# Minibinder mutations at the interface with a PaaI family thioesterase

The target was a PaaI family thioesterase from Bacteroidota.

Target sequence: MTFTPQEPGFIEMVREKISGNHFTNFIGFSIHTIDAGYIEGSLSLEQHHLQQMEFVHGGVTATVSDIVMGFAAFTLVKKGQGVVTVEMKVSYFNPGKGDTLHAIGRVVKAGSRLHFCESELWVHKGNQQTLIAKGTATMALVSSEDIKR

Starting binder sequence: GDDDDDDNEKYLRFYRRLARIAERQMKRFLKEAGGDEKAASKKMVKFMRKLYKKLKKQGLSERELRLHRTYYRFYRQKSKQ

The two are predicted to dock like this:
């Protein structure tokens, strides 16, 4: 599915949103591909991302899934709009052990008020990769006026 | 590492170059068309097709080519409104 952005400046809109997102920056997730309805990014795995058995913590996986789906939806908004997650489901397939968490988020269906998104998350160790999770989400488009009241 | 950062910087430079070229050319076509956005966008569609052929010969990455197609669709959609 290919999408047309609402704003020709949509990549800079995403980059500005990322720069103000302290939580994304704190966990170390970097977005490096931005296109209409599509986000790719990665996270260098460190001790604070891991659970007691040294696999990627399920909360980190869910957080990154939400981030890439939310920003994928955000590539399709108009100026003055934001995106909020209405619901999200993450299916965990395999434990993740490796050096890098790689995530793809994409819009599957774009609507006037809702965008439906999917994600897939991979852990890389050298040349090997393991699919650790897939997500789905419903994202709502909100305006500054809708939020203020 | 350094190689990943270089690839991301190349992609961002391509985006900014493409956006600047498109904005400058659309401003010119809009002025020539007396503010008629539909007519200017039709000229932009033809311009972007020629630009694509030119840039493709320069060995663009798949994500750079995809981004160019995204901008082409933007002006094509505007040309029908």
């Amino acid at each position: 599915m290919t999408f047309t952005p609402q704003e020709p400046g949509f990549i800079e809109m995403v980059r500005e949103k990322i720069s103000g997102n302290h939580f994304t920056n704190f966990i170390g997730f970097s977005i490096h591909t931005i296109d209409a309805g599509y986000i790719e990014g990665s996270l260098s795995l460190e001790q604070h991302h891991l659970q007691q058995m040294e696999f990627v913590h399920g909360g980190v996986t869910a957080t990154v899934s939400d981030i890439v789906m939310g920003f994928a939806a955000f590539t399709l908004v108009k100026k003055g709009q934001g995106v909020v997650t209405v619901e999200m489901k993450v299916s965990y397939f395999n434990p993740g052990k490796g050096d890098t968490l790689h995530a793809i988020g994409r819009v599957v269906k774009a609507g006037s008020r809702l965008h439906f998104c999917e994600s897939e998350l991979w852990v890389h160790k050298g040349n090997q990769q393991t699919l650790i999770a897939k997500g789905t989400a419903t994202m709502a488009l909100v305006s500054s006026e809708d939020i203020k009241r | 590492g350094d190689d990943d950062d270089d690839d991301n910087e190349k992609y961002l430079r391509f985006y900014r170059r493409l956006a600047r070229i498109a904005e400058r050319q659309m401003k010119r076509f809009l002025k020539e068309a007396g503010g008629d956005e539909k007519a200017a966008s039709k000229k932009m569609v033809k311009f972007m097709r020629k630009l694509y052929k030119k840039l493709k010969k320069q060995g663009l990455s798949e994500r750079e080519l995809r981004l160019h197609r995204t901008y082409y669709r933007f002006y094509r959609q505007k040309s029908k409104q």

All structures and effects on binding were predicted computationally, and none was measured by experiment.

## Binder helices 1 and 3

In step 1, R63M, Y71N and F74I were predicted to disfavour the interaction. In binder helix 3, Arg63 had hydrogen-bonded to target Thr33 and the His32 backbone, Tyr71 had packed against target Pro8 and bonded to its backbone, and Phe74 had covered target Thr4 and Pro8. The variant could not be placed reliably, and no single mutation could be blamed.

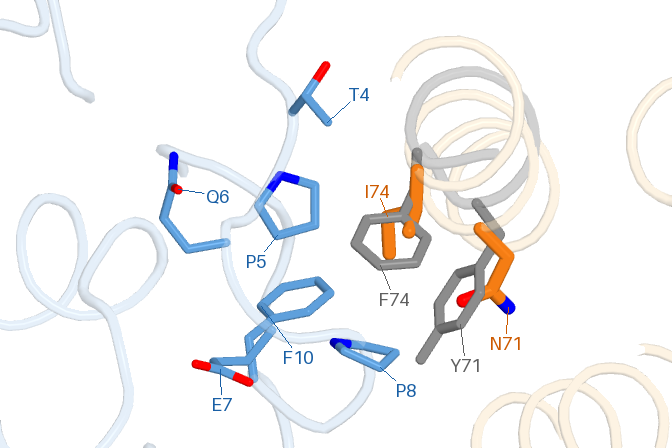
F74I and Y71N laid onto the earlier pose near target Thr4 to Pro8 and Phe10, with old side chains gray, new ones orange and target residues blue. In every panel, a dashed line is a polar contact in that particular model; the text counts only contacts that most of the models share.

In step 2, the R16K variant was predicted to be a weaker binder than the parent sequence. Arg16, in helix 1, had lain near the like-charged target Arg15. Lysine kept that charge but gave no dependable pose, a result the contacts did not explain.

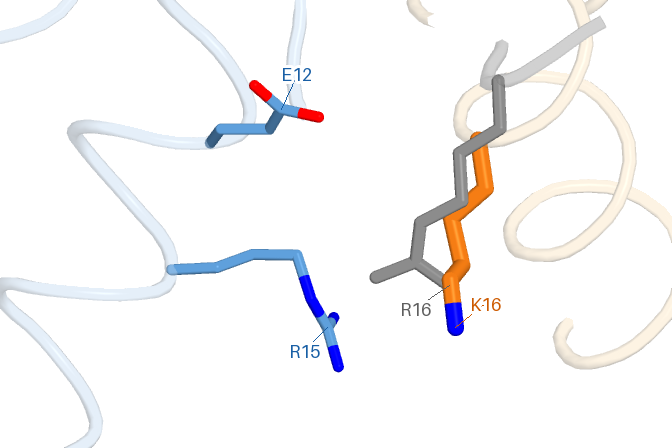
R16K beside target Glu12 and Arg15.

In step 3, N8I, A19Y and R63K improved predicted binding and were carried forward. In helix 1, Ile8 rested against target His32 as asparagine had, while Tyr19 reached target Pro8 and Gly9, where alanine had made no steady contact. Lys63 lost the bond to the target His32 backbone, kept the one to Thr33, packed against that residue and formed a salt bridge with target Glu40. Both added packing and charge pairing may have contributed.

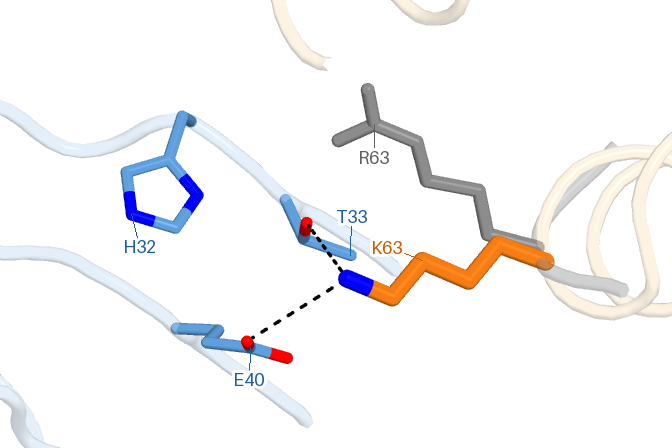
R63K with target His32, Thr33 and Glu40.

In step 4, L67I conferred greatly diminished predicted binding. Leu67, in helix 3, had packed against target Ile11 and made a backbone hydrogen bond to target Asp35. The variant had no well-defined placement. Isoleucine is equally hydrophobic but branches closer to the backbone, which may have suited this site poorly.

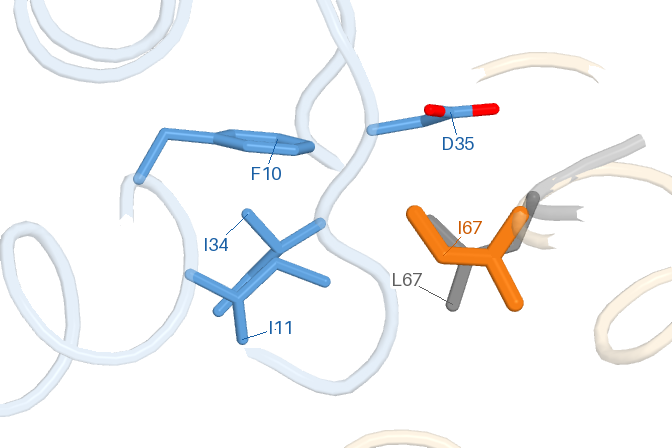
L67I among target Phe10, Ile11, Ile34 and Asp35.

## The binder's aromatic contacts and helix 1 surface

In step 5, with F74Y, the modelled association improved, and the mutation was retained. Like phenylalanine, Tyr74 lay against target Thr4, Pro5 and Pro8, although contact with target Glu7 and the binder's Leu67 backbone bond both disappeared. The hydroxyl formed no identified hydrogen bond, so the contacts left the gain unexplained.

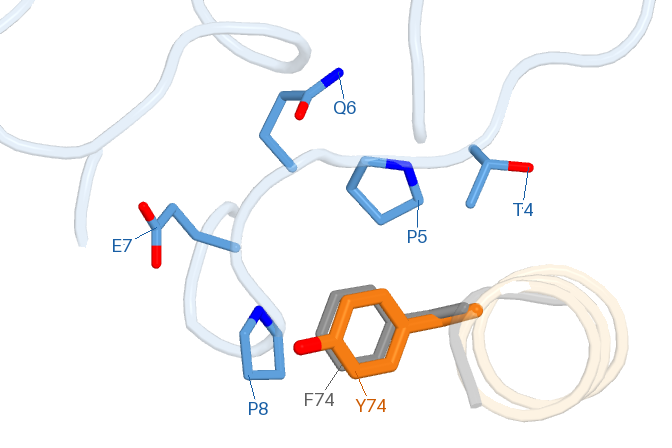
F74Y along the target loop from Thr4 to Pro8.

In step 6, Y11R modified helix 1, and predicted affinity fell sharply. Tyr11 had packed against target Thr33 and hydrogen-bonded to the Ile34 backbone. Arginine bonded to the target His32 backbone instead and lost the packing, suggesting that a flexible, charged chain could not replace the ring against this strand.

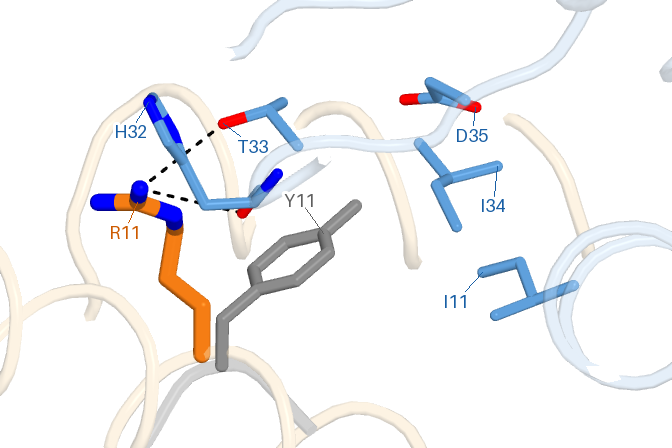
Y11R near target Ile11 and His32 to Asp35.

In step 7, Y71I and Y74L were predicted to disfavour the interaction strongly. Ile71 still touched target Pro8 but lost the bond to its backbone and the contact with target Phe10. Leu74 shifted off target Thr4 to lie along Pro5 to Pro8. The binder's Tyr15 exchanged its bond to the target Glu12 backbone for bonds to Pro8 and Gly9, and its Tyr11 left target Thr33. Aliphatic chains apparently could not hold the arrangement that the two rings had supported.

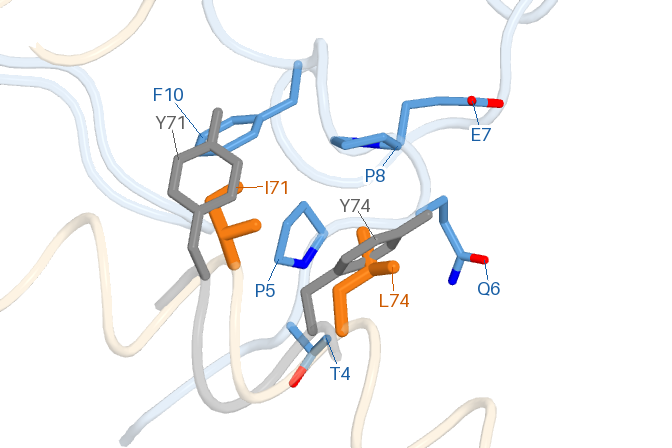
Y74L and Y71I beside target Thr4 to Pro8 and Phe10.

In step 8, the variant with E9A and R28K was predicted to bind about as well as the parent sequence and was not adopted. Neither helix 1 position touched the target steadily before or after mutation, consistent with the neutral result.

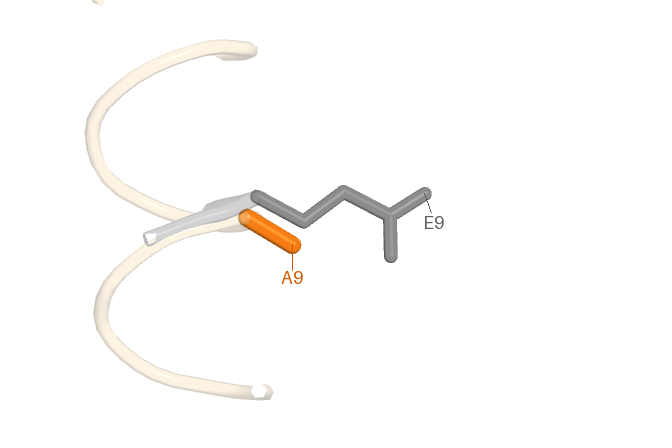
E9A, with no target residue close enough to be drawn.

In step 9, Y71R greatly reduced predicted binding. Tyr71 had packed against target Pro8 and Phe10 while bonding to the Pro8 backbone, whereas the variant's position was uncertain. Arginine can donate hydrogen bonds, but it probably made a poor partner for these nonpolar rings.

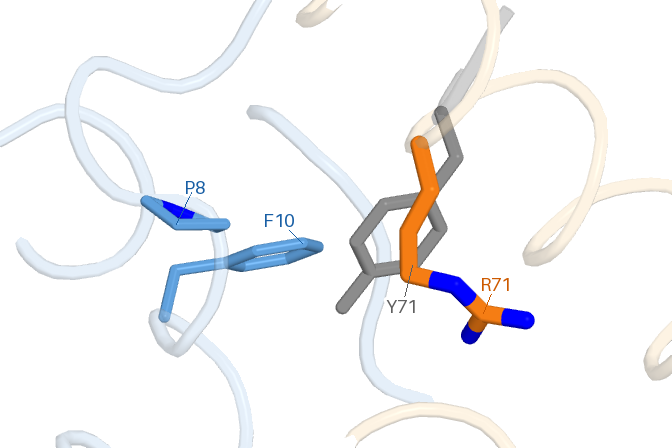
Y71R next to target Pro8 and Phe10.

In step 10, L12N, Y15R and E23H conferred much weaker predicted binding. In helix 1, Leu12 had touched target Arg15, Tyr15 had packed against target Ile11 and Glu12 and bonded to the latter's backbone, and Glu23 had lacked a steady partner. No reliable complex emerged. Losing the Tyr15 ring and adding positive charge near target Arg15 were plausible causes, but neither was isolated.

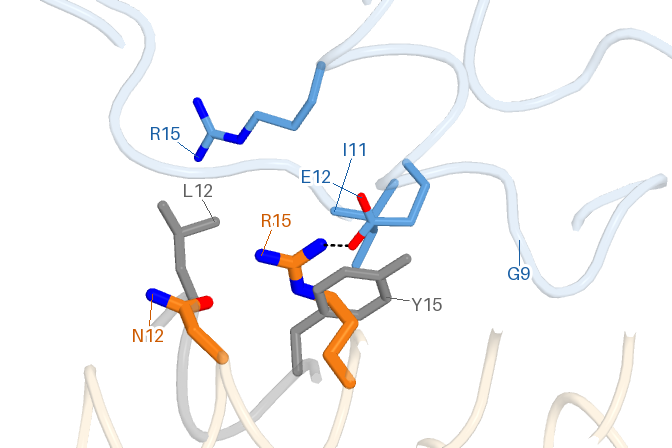
Y15R and L12N near target Gly9, Ile11, Glu12 and Arg15.

## The binder's N-terminal loop and helical contacts

In step 11, with D2L and D3P, the modelled association improved, and both were kept. Neither loop aspartate had engaged the target steadily. Leu2 now packed against target Thr100, His102 and His124, Pro3 grazed target His32 and Glu40, and the binder's Leu67 regained its backbone bond to target Asp35. Nonpolar side chains probably let the loop settle onto these strands.

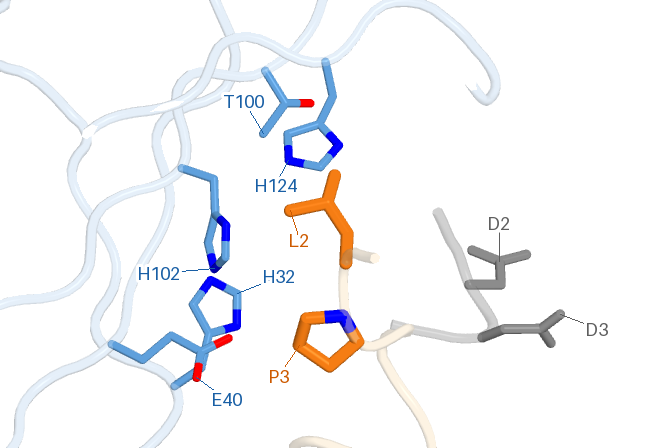
D2L and D3P near target His32, Glu40, Thr100, His102 and His124, with the old binder laid onto the new pose.

In step 12, L67I was applied to the updated parent sequence, and predicted affinity again fell sharply. Ile67 packed against target Ile11 and Asp35 but lacked the backbone bond, and the binder's Tyr11 lost contact with target Thr33. New contacts from binder Arg16 to target Glu12 (a salt bridge) and from binder Arg66 to target Asp35 did not compensate. Since step 5 had tolerated losing the same bond, side-chain shape seemed the likelier cause.

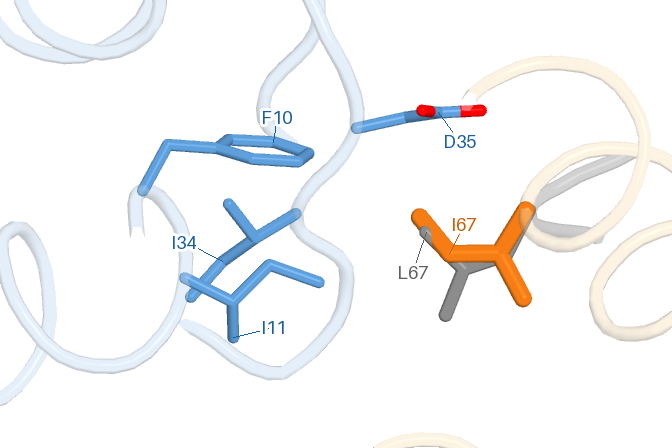
L67I with target Phe10, Ile11, Ile34 and Asp35.

In step 13, Y11A and R73I were predicted to disfavour the interaction strongly. They removed the Tyr11 ring from target Thr33 and Ile34, along with the helix 3 arginine that had packed against target Thr2 and bonded to the Phe3 backbone. The variant could not be positioned with confidence. Neither new side chain can hydrogen-bond, but their separate effects were unresolved.

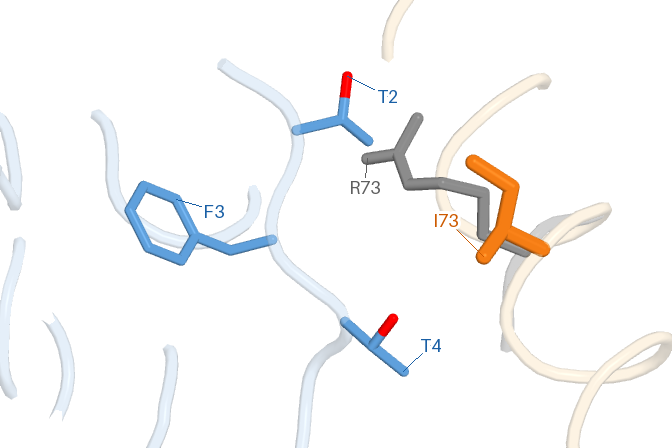
R73I beside target Thr2, Phe3 and Thr4.

In step 14, the variant with L2R and L67Y was predicted to be a far weaker binder than the parent sequence. Leu2 had covered target Thr100, His102 and His124, and Leu67 had rested on target Ile11. No trustworthy pose was obtained. Charge at the first site, bulk at the second, or both may have disrupted the packing.

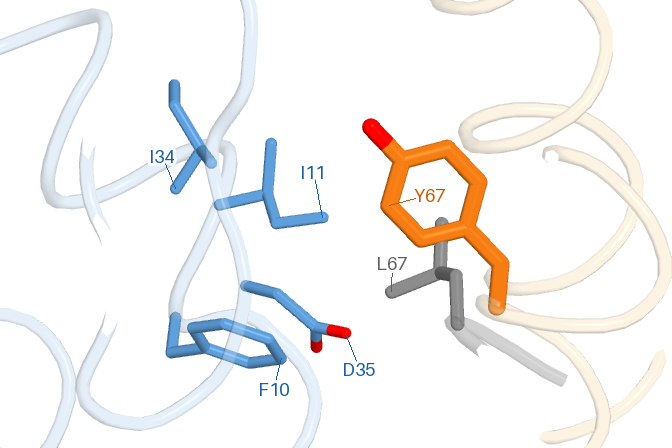
L67Y among target Phe10, Ile11, Ile34 and Asp35.

In step 15, Y15E, R73E and Y74V reduced predicted binding. Glu15 kept contact with target Ile11 and formed a salt bridge with target Arg15, but lost tyrosine's packing and hydrogen bonds with target Glu12. Glu73 gave up target Thr2 and Phe3 and only brushed Thr4, while Val74 retained only target Pro5 and Pro8. The binder's Tyr19 and Tyr71 left target Pro8, and its Tyr75 and Lys78 moved onto it. The salt bridge apparently could not offset this rearrangement.

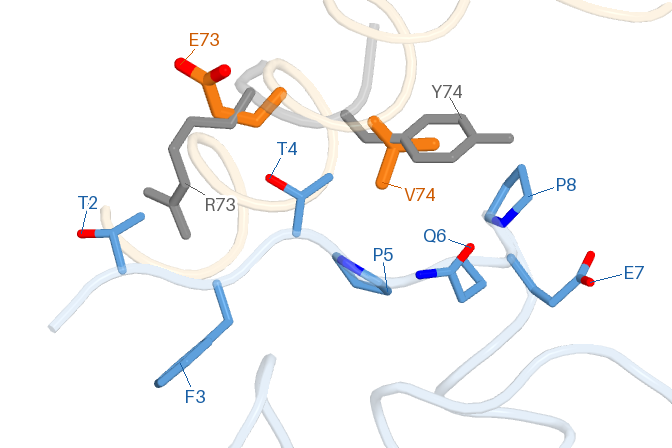
Y74V and R73E along the target loop from Thr2 to Pro8.

## Binder helix 1 near target Arg15

In step 16, R16K and M26Y conferred improved predicted binding and were carried forward. Lys16 remained near the like-charged target Arg15, and position 26 made no steady target contact as either residue. The contacts did not account for the gain. R16K alone had fared worse in an earlier parent sequence, so either Tyr26 or the changed background may have mattered.

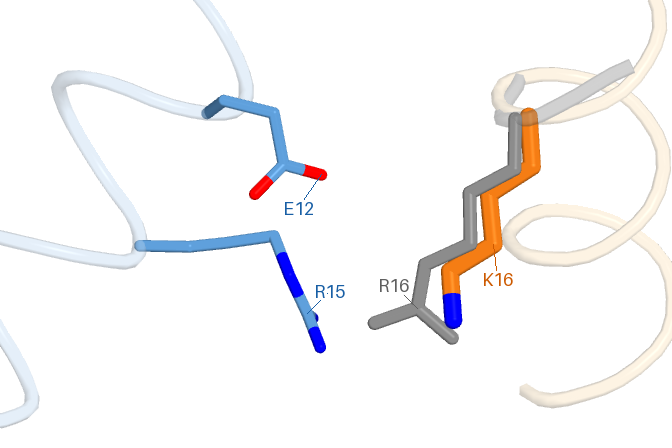
R16K near target Glu12 and Arg15.

In step 17, with D7E and L12E, the modelled association improved, and both were retained. Position 7 remained without a steady partner. Leu12 had only skimmed target Arg15, whereas Glu12 formed a salt bridge with it, and the binder's Lys16 no longer lay close to that arginine. Better charge matching was the likely explanation, although L12E was not tested alone.

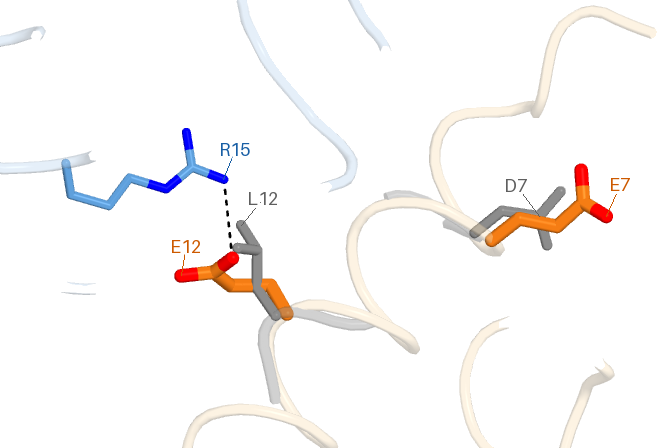
L12E and D7E with target Arg15.

## The resulting interface

The best design came from step 17 and combined D2L, D3P, D7E, N8I, L12E, R16K, A19Y, M26Y, R63K and F74Y. Its interface was modelled with confidence, and it was predicted to bind far better than the starting design.

Best binder sequence: GLPDDDEIEKYERFYKRLYRIAERQYKRFLKEAGGDEKAASKKMVKFMRKLYKKLKKQGLSEKELRLHRTYYRYYRQKSKQ

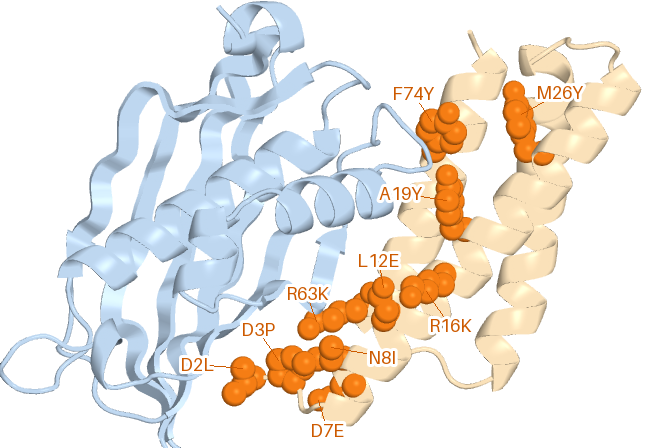
The whole final complex, with the target pale blue, the binder pale orange and side chains that differ from the start as orange spheres.

The predictions favoured binder tyrosines that both packed and hydrogen-bonded: Tyr11 at target Thr33 and Ile34, Tyr71 at target Pro8 and Phe10 and, on less direct evidence, Tyr15 at target Ile11 and Glu12. They also favoured leucine at binder position 67, against target Ile11, and tyrosine over phenylalanine at 74, against target Pro8. In helix 3, Arg73 bonded to the target Phe3 backbone but was only mutated in combination, while the contacts of Thr70 with target Pro5, Phe10 and Asp35 and of Gln77 with target Thr4 went untested.

Around this core, favoured combinations placed nonpolar Leu2, Pro3 and Ile8 on the target's histidine-bearing strands and Tyr19 on target Pro8 and Gly9. They paired binder Lys63 with target Glu40 and binder Glu12 with target Arg15. The predictions argued most clearly against isoleucine at binder position 67 and arginine at 11 or 71, and every variant that replaced an interface ring with a non-aromatic side chain was expected to bind more weakly.